Target, a tail assembly chaperone protein from an unclassified Schitoviridae phage: MTSIKAPVKRKHFRFWAGEVTMVIDGGNGELAPLTVKTNCMTVVGDKDKLLPNDIAKAQQTLQVTVYKTMGDEFSKVKDVIAVTILFSTYMGYLSDEELKITTQQQEVEAKEPPAAANDPYSK

Starting nanobody (VHH): QLQLVESGGGLVQAGGSMRLSCAASGTFYFLWMGWHRQAPGKQRELVAKINPLITIYDDSVKGRFTISRDNTKNTVYLQMNSLKVEDTAVYYCAARLLLDGSTEYWGQGTQVTVSS

Predicted starting complex, target first:
Amino acid sequence: MTSIKAPVKRKHFRFWAGEVTMVIDGGNGELAPLTVKTNCMTVVGDKDKLLPNDIAKAQQTLQVTVYKTMGDEFSKVKDVIAVTILFSTYMGYLSDEELKITTQQQEVEAKEPPAAANDPYSK
Amino acid sequence: QLQLVESGGGLVQAGGSMRLSCAASGTFYFLWMGWHRQAPGKQRELVAKINPLITIYDDSVKGRFTISRDNTKNTVYLQMNSLKVEDTAVYYCAARLLLDGSTEYWGQGTQVTVSS
């Protein structure tokens, strides 16, 4: 029986850099600001059109990325004040395989995380 | 144009429970959705608010009120238990959008009256 490879599916990928501004419990009831900068990539519908929902989806993805990056420290967060896009660029019309080849050096540093904690936006 | 519509208010006896709902028109991404209240002669105050990562409650309602959001809808709920006469107020749904957090959107308000 011959194995059939799935067709290569390409999507428009966009890179985003931004920051999440929070208020944390610094101890003894003292509140302190914390700004965490991070990156994400999202799928968008068009290389030339950047729709308001594309930006909002990126802002949500940045928040989730900060949550995952902070790990146990996230329990100190008492407020989320702002999510700011600092930079964005179109990556290309890429398959998932092509995207991984493009980022292989960066992916080498990525570790397999344990089973995911509850993510309020993943479902 | 974003519109917020509250429902679920009314009269309830002290110790009772009530659930408020707030539905947003259209598909929007929120920094926050939440509830404020204004008792007669007082300033409007935050009751509870929710975003994808955390919930925030005023100290006066912790343990009694629970805010939640339906992930498939732009709808937020406020479950109010162990109601006190002091909870009597007009309750307003409020939201701030992720894309433009400088604007706060408000519903028309719903009256909650707690009788002893």

The site combined a helical face of the target, including Gln59, Gln60, Gln63, Tyr67 and Phe74, with a strand running from Lys78 to Val83. All three nanobody CDRs took part, and binder Lys49 formed a salt bridge with target Asp79. Numbering is sequential along each chain, not an antibody scheme. All structures and binding outcomes here were computed, not measured. Each trial was built on the running best, initially the starting nanobody.

Let's talk about F30V+L99V. Binder Phe30, in CDR1, had no steady contact with the target, while Leu99, in CDR3, rested on target Pro52 and Ile55. The pair was predicted to hurt binding. No reliable pose emerged, so there were no new contacts to inspect, and neither mutation could be singled out.

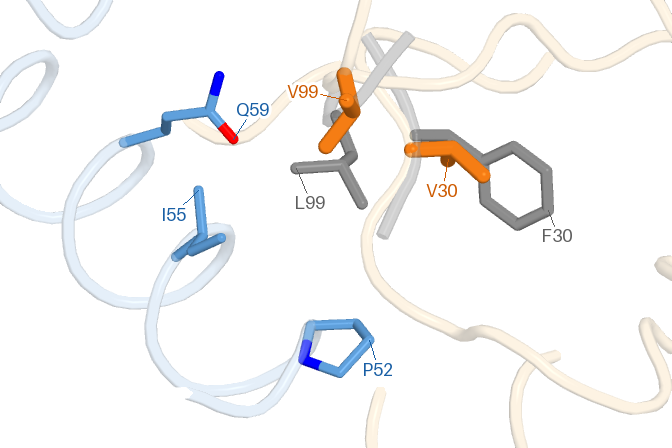
L99V and F30V with target Pro52, Ile55 and Gln59, showing old side chains in gray, new ones in orange and target residues in blue. Only one of the repeated predictions is pictured each time, with dashes for its possible hydrogen bonds; the text counts only contacts that most of the models share.

F30N changed that same noncontacting phenylalanine on its own. This binder was predicted to underperform the running best, and its placement was uncertain. Target contacts don't explain the loss. The ring may have supported the shape of CDR1 in a way that a smaller asparagine or valine could not.

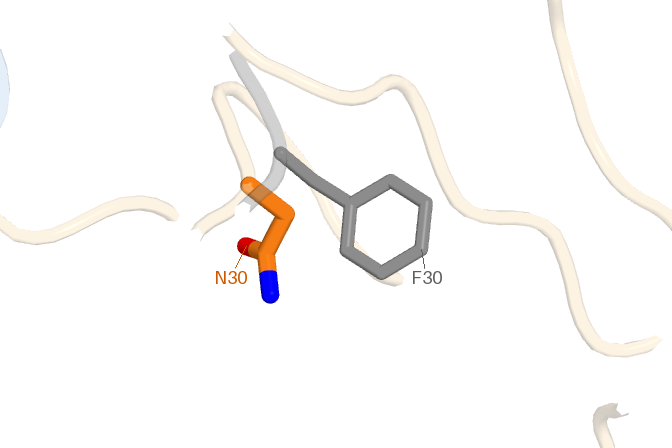
F30N, with no target residue near enough to be drawn.

W32T+L98G altered two loops. In CDR1, Trp32 had hydrogen bonded to the backbone of target Val80. In CDR3, Leu98 had made a backbone hydrogen bond to target Gln59 and lain against Gln59, Gln60 and Val83. Predicted binding deteriorated sharply, with no dependable pose. Glycine removes the side chain and adds flexibility, which may have loosened CDR3, though the lost tryptophan could also have mattered.

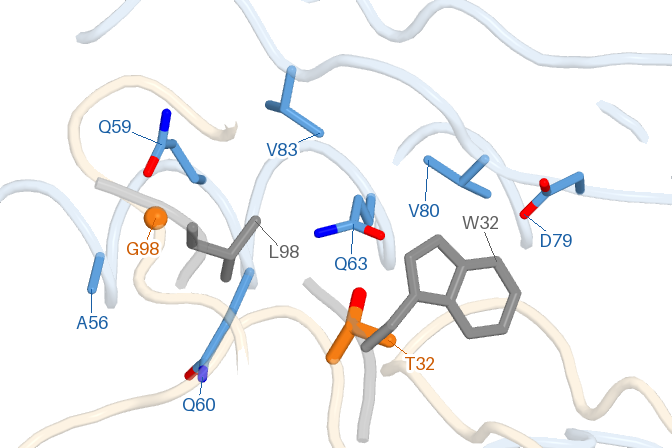
L98G and W32T near target Gln59, Gln60, Val80 and Val83.

Consider L53W+I54W, in CDR2. Leu53 had touched target Gln63, Tyr67 and Phe74, and Ile54 had touched target Phe74, Lys78 and Asp79. The mutations left predicted binding about unchanged and were not kept. In a shifted pose, Trp53 met target Gln60 and Val64 and made a backbone hydrogen bond to Tyr67, while Trp54 hydrogen bonded to target Gln63 and covered Tyr67, Phe74 and Val80. Binder Ile56 reached target Phe74 and Lys78, and binder Asp59 formed a salt bridge with that lysine. The large rings apparently traded one fit for a comparable one.

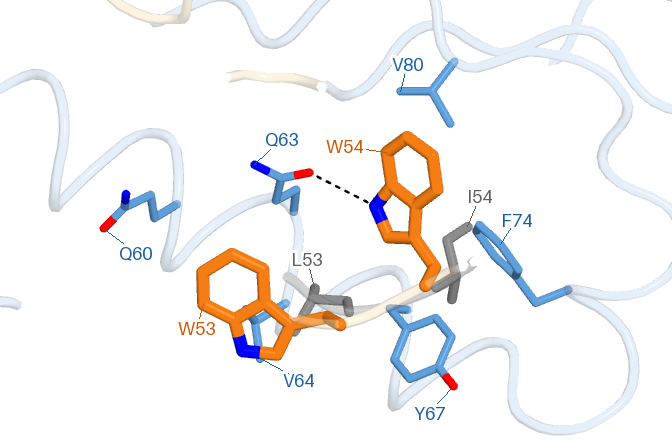
L53W and I54W with target Gln60, Gln63, Tyr67 and Phe74, the old binder overlaid on the new pose.

Y29F+L31T changed CDR1, where Tyr29 had lain along target Asn53, Ala56, Lys57 and Gln60, and Leu31 had only grazed target Val80 and Ile81. The binder was predicted to fall far short of the running best and could not be placed with confidence. Either the tyrosine hydroxyl or the leucine's nonpolar bulk may have mattered more than the contacts suggested.

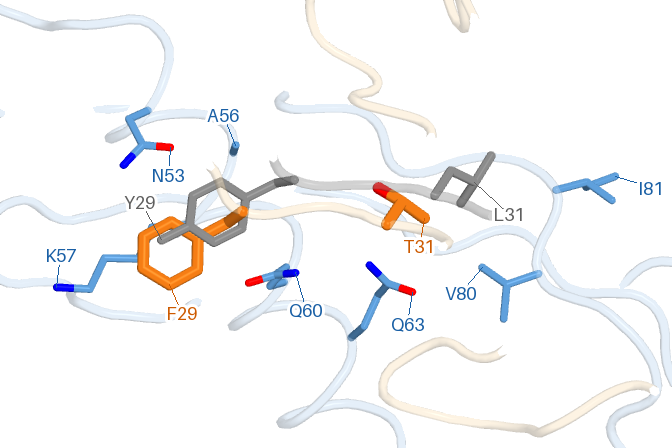
Y29F and L31T beside target Asn53, Ala56, Gln60, Val80 and Ile81.

Y29W+P52W enlarged the same tyrosine and replaced binder Pro52, a CDR2 residue that had just brushed target Gln63. Predicted binding held steady, and the running best stayed. The pose moved, with Trp29 retaining target Ala56, Lys57 and Gln60, hydrogen bonding to Asn53 and reaching Tyr121. Trp52 lay against target Gln60 and Asp119. There seemed to be room for both rings, but the rearrangement may have offset what they added.

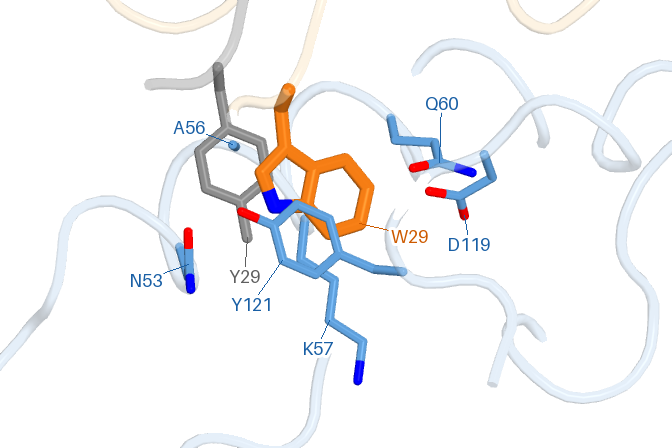
Y29W among target Asn53, Ala56, Lys57, Gln60 and Tyr121.

Now take N51Y+I56H, both in CDR2. Asn51 had hydrogen bonded to target Gln63, and Ile56 had leaned on target Asp79. The pair made little difference to predicted binding and was dropped. Tyr51 hydrogen bonded to target Asp79 and touched Val80, while His56 scarcely reached target Lys78. As the pose shifted, binder Leu31 settled on target Val80, and binder Pro52 took over from Leu53 against target Gln63. Gains and losses probably cancelled.

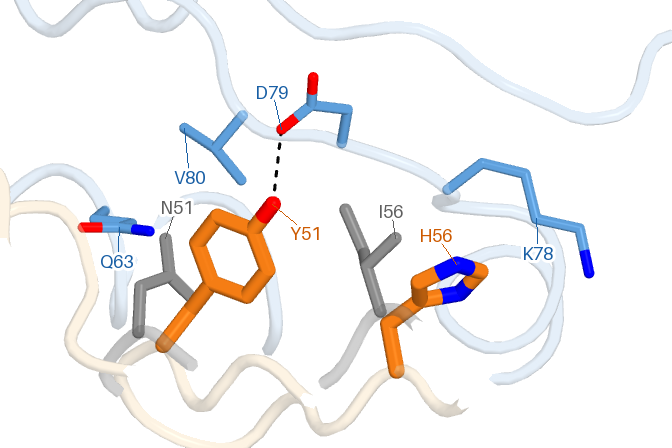
N51Y and I56H with target Gln63, Lys78, Asp79 and Val80.

W32S+I54L removed the indole that bonded to the target's Val80 backbone and reshaped the side chain lying on target Phe74, Lys78 and Asp79. The binder was predicted to perform like the running best, which it did not replace. Ser32 made no lasting contact, while Leu54 kept the old partners and added target Val77. The Trp32 hydrogen bond thus looked dispensable, at least alongside Leu54, casting suspicion on L98G in the earlier pair.

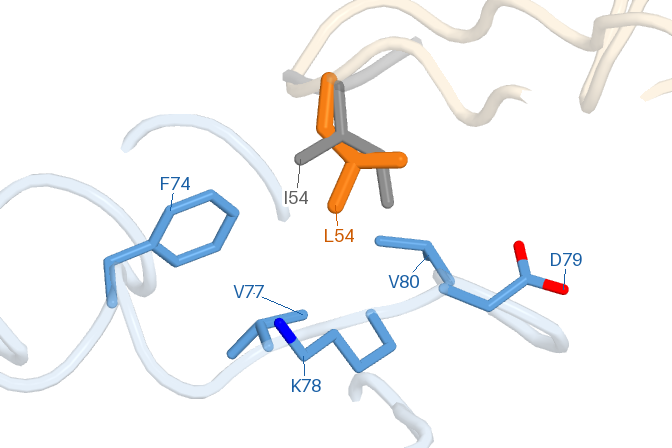
I54L against target Phe74, Val77, Lys78, Asp79 and Val80.

L53R put a charge where the binder's leucine had nestled among target Gln63, Tyr67 and Phe74. Computed binding deteriorated greatly, and no trustworthy pose remained. This largely aromatic patch had accommodated leucine, and the likely problem was the cost of stripping water from arginine's charged tip to fit it there.

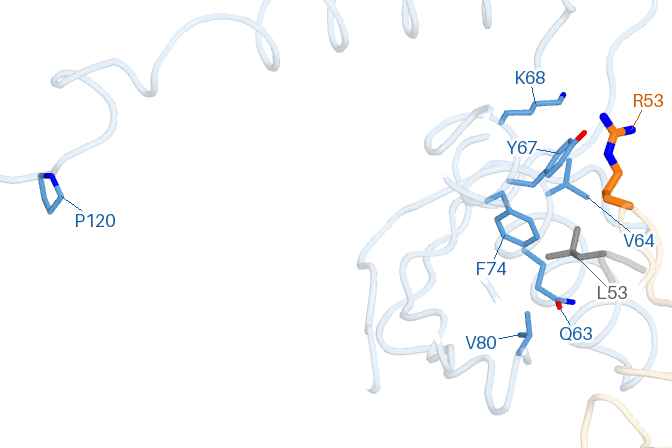
L53R near target Gln63, Val64, Tyr67, Lys68 and Phe74.

Let's look at I54R+L98S. Binder Ile54 had contacted target Phe74, Lys78 and Asp79, and binder Leu98 had contacted target Gln59, Gln60 and Val83. The mutations were predicted to hurt binding badly, leaving the pose unresolved. Any attraction between arginine and target Asp79 apparently failed to compensate for losing hydrophobic packing in both loops, though the two effects could not be separated.

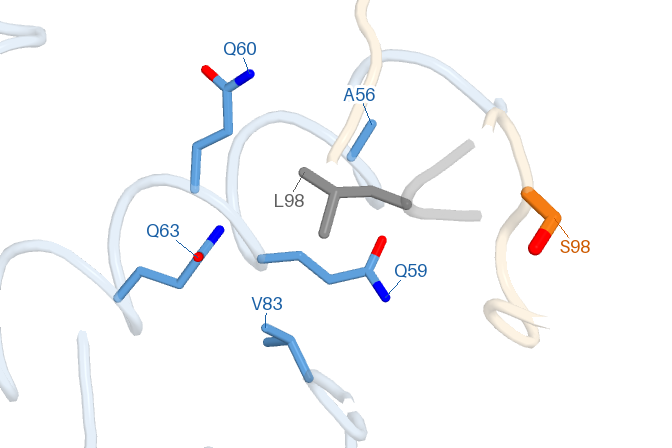
L98S with target Ala56, Gln59, Gln60 and Val83, the variant overlaid on the earlier design's pose.

W32T+L98F again removed the hydrogen bond to target Val80, this time placing a ring where leucine had met target Gln59, Gln60 and Val83. The binder was predicted to underperform the running best by a wide margin and had no convincing pose. Since serine had been tolerated at binder position 32, a need for leucine's size and shape at 98 was plausible. Threonine at 32 was never tested alone, however.

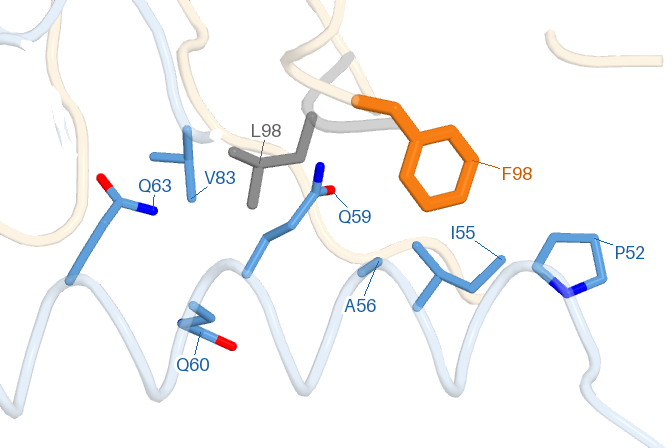
L98F near target Ile55, Ala56, Gln59, Gln60 and Val83.

P52L replaced only the binder proline that had skimmed target Gln63. Predicted binding improved greatly, and this became the running best. Leu52 packed against target Gln60. A longer nonpolar side chain probably filled space beside the helix that proline had left open. Freeing the backbone may also have helped, although the bulkier tryptophan, paired with Y29W, had brought no gain.

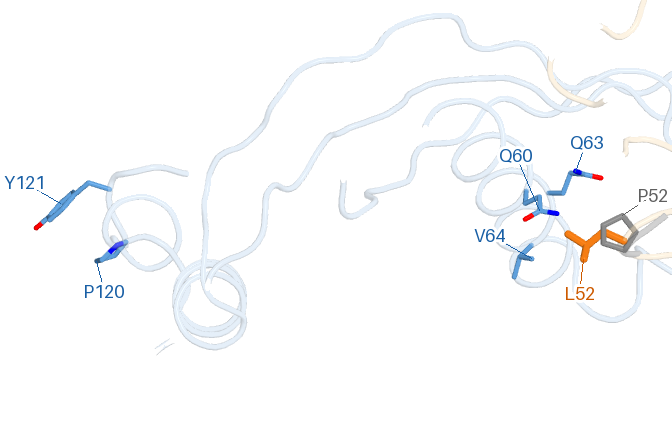
P52L with target Gln60, Gln63, Val64, Pro120 and Tyr121.

With Leu52 carried forward, consider L53I+G101Q. Leu53 had sat on target Gln63, Tyr67 and Phe74, while Gly101 in CDR3 had no stable partner. The pair was predicted to help binding, and both were kept. Ile53 held the same patch and added target Val80, and Gln101 hydrogen bonded to the backbone of target Val83. Binder Ile54 now favored target Val77 and Lys78 and left Asp79. Closer packing, the new bond to the strand, or both could account for the gain.

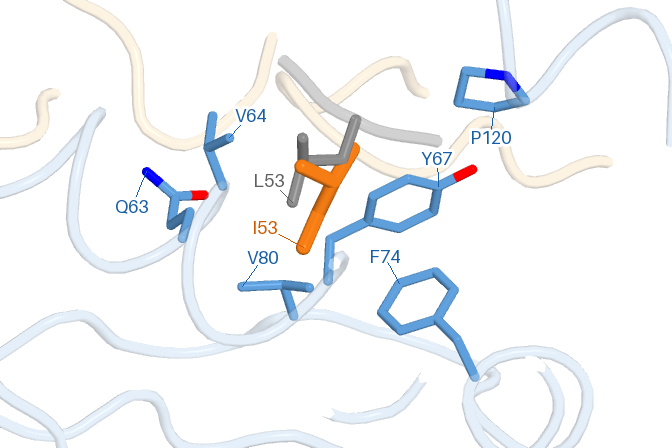
L53I with target Gln63, Tyr67, Phe74 and Val80, the old binder overlaid on the new pose.

N51Y+L99S replaced an asparagine that bonded to target Gln63 and touched Val80, and a leucine that covered target Pro52 and Ile55. The binder was predicted to do far worse than the running best. Tyr51 again bonded to target Asp79 and touched Val80, while Ser99 found no steady partner. The pose shifted, and although Gln101 gained target Ala82, binder Ile53, Ile54 and Ile56 lost target Val80, Lys78 and Asp79, respectively. Tyrosine had been tolerated in an earlier pair, so either it suited this remodelled CDR2 less well or Ser99 was costly.

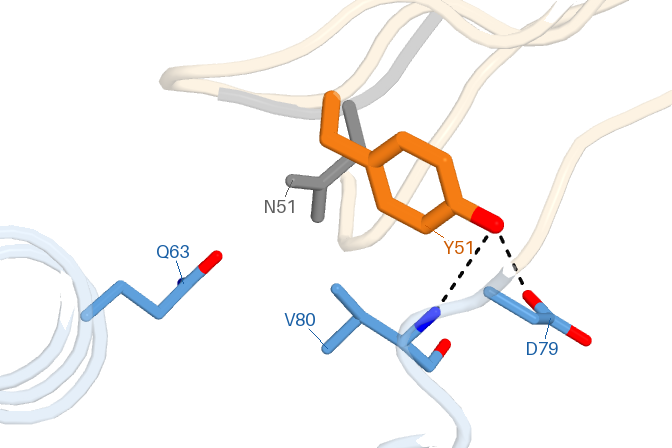
N51Y beside target Gln63, Asp79 and Val80.

L31F+L52V enlarged Leu31, which had lightly touched the target strand from Val80 to Val83, and shortened Leu52, by then against target Gln60 and Gln63. Predicted binding deteriorated steeply. The nanobody adopted a different pose, in which Phe31 had no consistent contact and Val52 retained only target Gln60. Valine may have been too short, or phenylalanine may have disturbed CDR1.

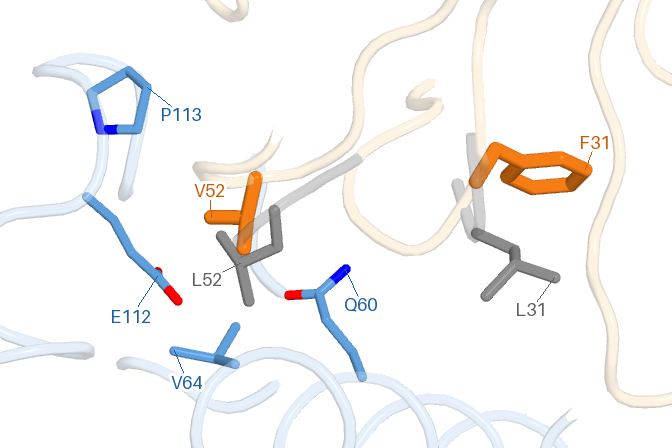
L52V and L31F with target Gln60, Val64, Glu112 and Pro113, the old binder overlaid on the new pose.

Let's turn to I54V+Q101Y. Ile54 had packed against target Phe74, Val77, Lys78 and Val80, and Gln101 had bonded to the target's Val83 backbone. The pair was predicted to hurt binding. Val54 touched just target Phe74 and Asp79, and Tyr101 rested on target Ala82 without the hydrogen bond. Thinner packing and the missing bond were both plausible causes.

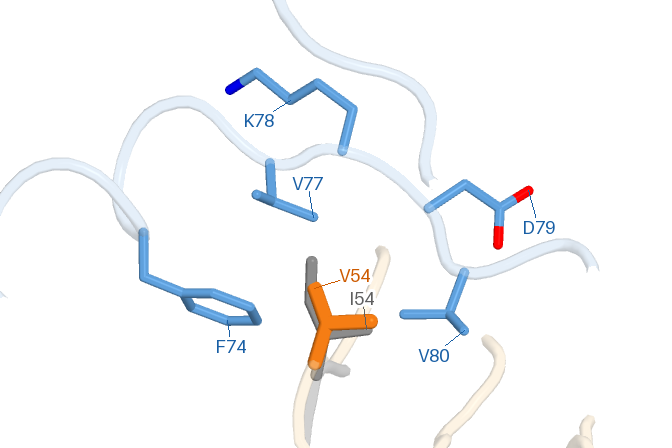
I54V with target Phe74, Val77, Lys78, Asp79 and Val80.

L52I+L99E changed the branching of the leucine on target Gln60 and Gln63, and put an acid in place of the leucine on target Pro52 and Ile55. The binder was predicted to outperform the running best, and both mutations were kept. Ile52 retained its partners and added target Val64 and Pro120, whereas Glu99 hardly reached target Pro52. Binder Ile53 also gained target Val64, and Leu98 exchanged target Val83 for Ala56. A snugger CDR2 was a likely reason, though a contribution from the glutamate could not be excluded.

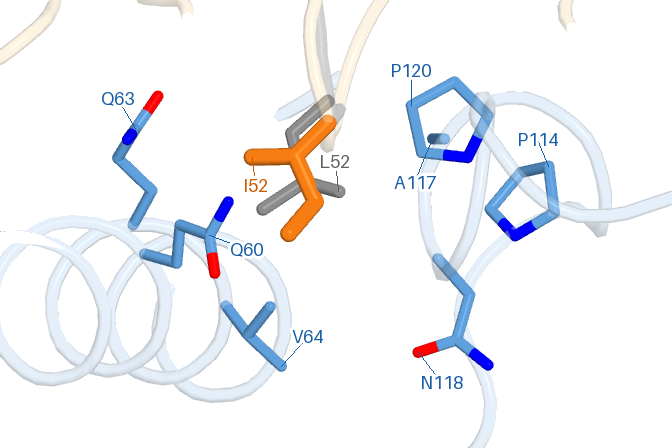
L52I among target Gln60, Gln63, Val64 and Pro120.

That variant was the overall best, differing from the start by P52I+L53I+L99E+G101Q. It was predicted to bind far better than the starting nanobody, with a confidently modelled interface.

Final sequence: QLQLVESGGGLVQAGGSMRLSCAASGTFYFLWMGWHRQAPGKQRELVAKINIIITIYDDSVKGRFTISRDNTKNTVYLQMNSLKVEDTAVYYCAARLLEDQSTEYWGQGTQVTVSS

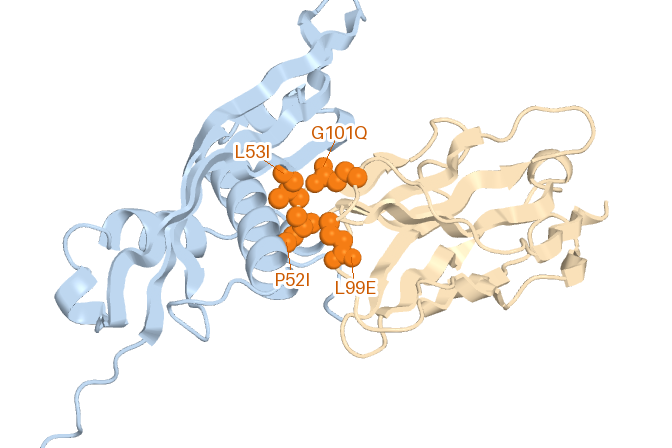
The whole final complex, with the target in pale blue, the binder in pale orange and side chains that differ from the start as orange spheres.

For this target, the predictions favored a run of medium-sized aliphatic side chains in CDR2. Binder Ile52, Ile53 and Ile54 together covered the target surface from Gln60, Gln63 and Val64 across to Tyr67, Phe74, Val77 and Val80. The clearest evidence was at binder position 52, where leucine alone brought a large predicted gain. Around that core, the favored design placed polar groups with definite partners: binder Lys49 with target Asp79, Asn51 with target Gln63, and Gln101 with the target's Val83 backbone. It also kept binder Tyr29 and Leu98 against the helix, Leu31 against the strand, and Phe30 as a possible loop support.

The predictions argued against arginine at binder position 53 and a small replacement for Phe30. Every pair that replaced Leu31 or Leu98 fared much worse, and pairs shortening 52 or 54 to valine also lost ground, although none of those mutations was isolated. Extra tryptophans moved the pose without benefit, while Trp32 and Leu99 could each be replaced in at least one setting. Overall, the predictions favored closely fitted leucine or isoleucine at the center of the interface, with charges and hydrogen bonds around its rim.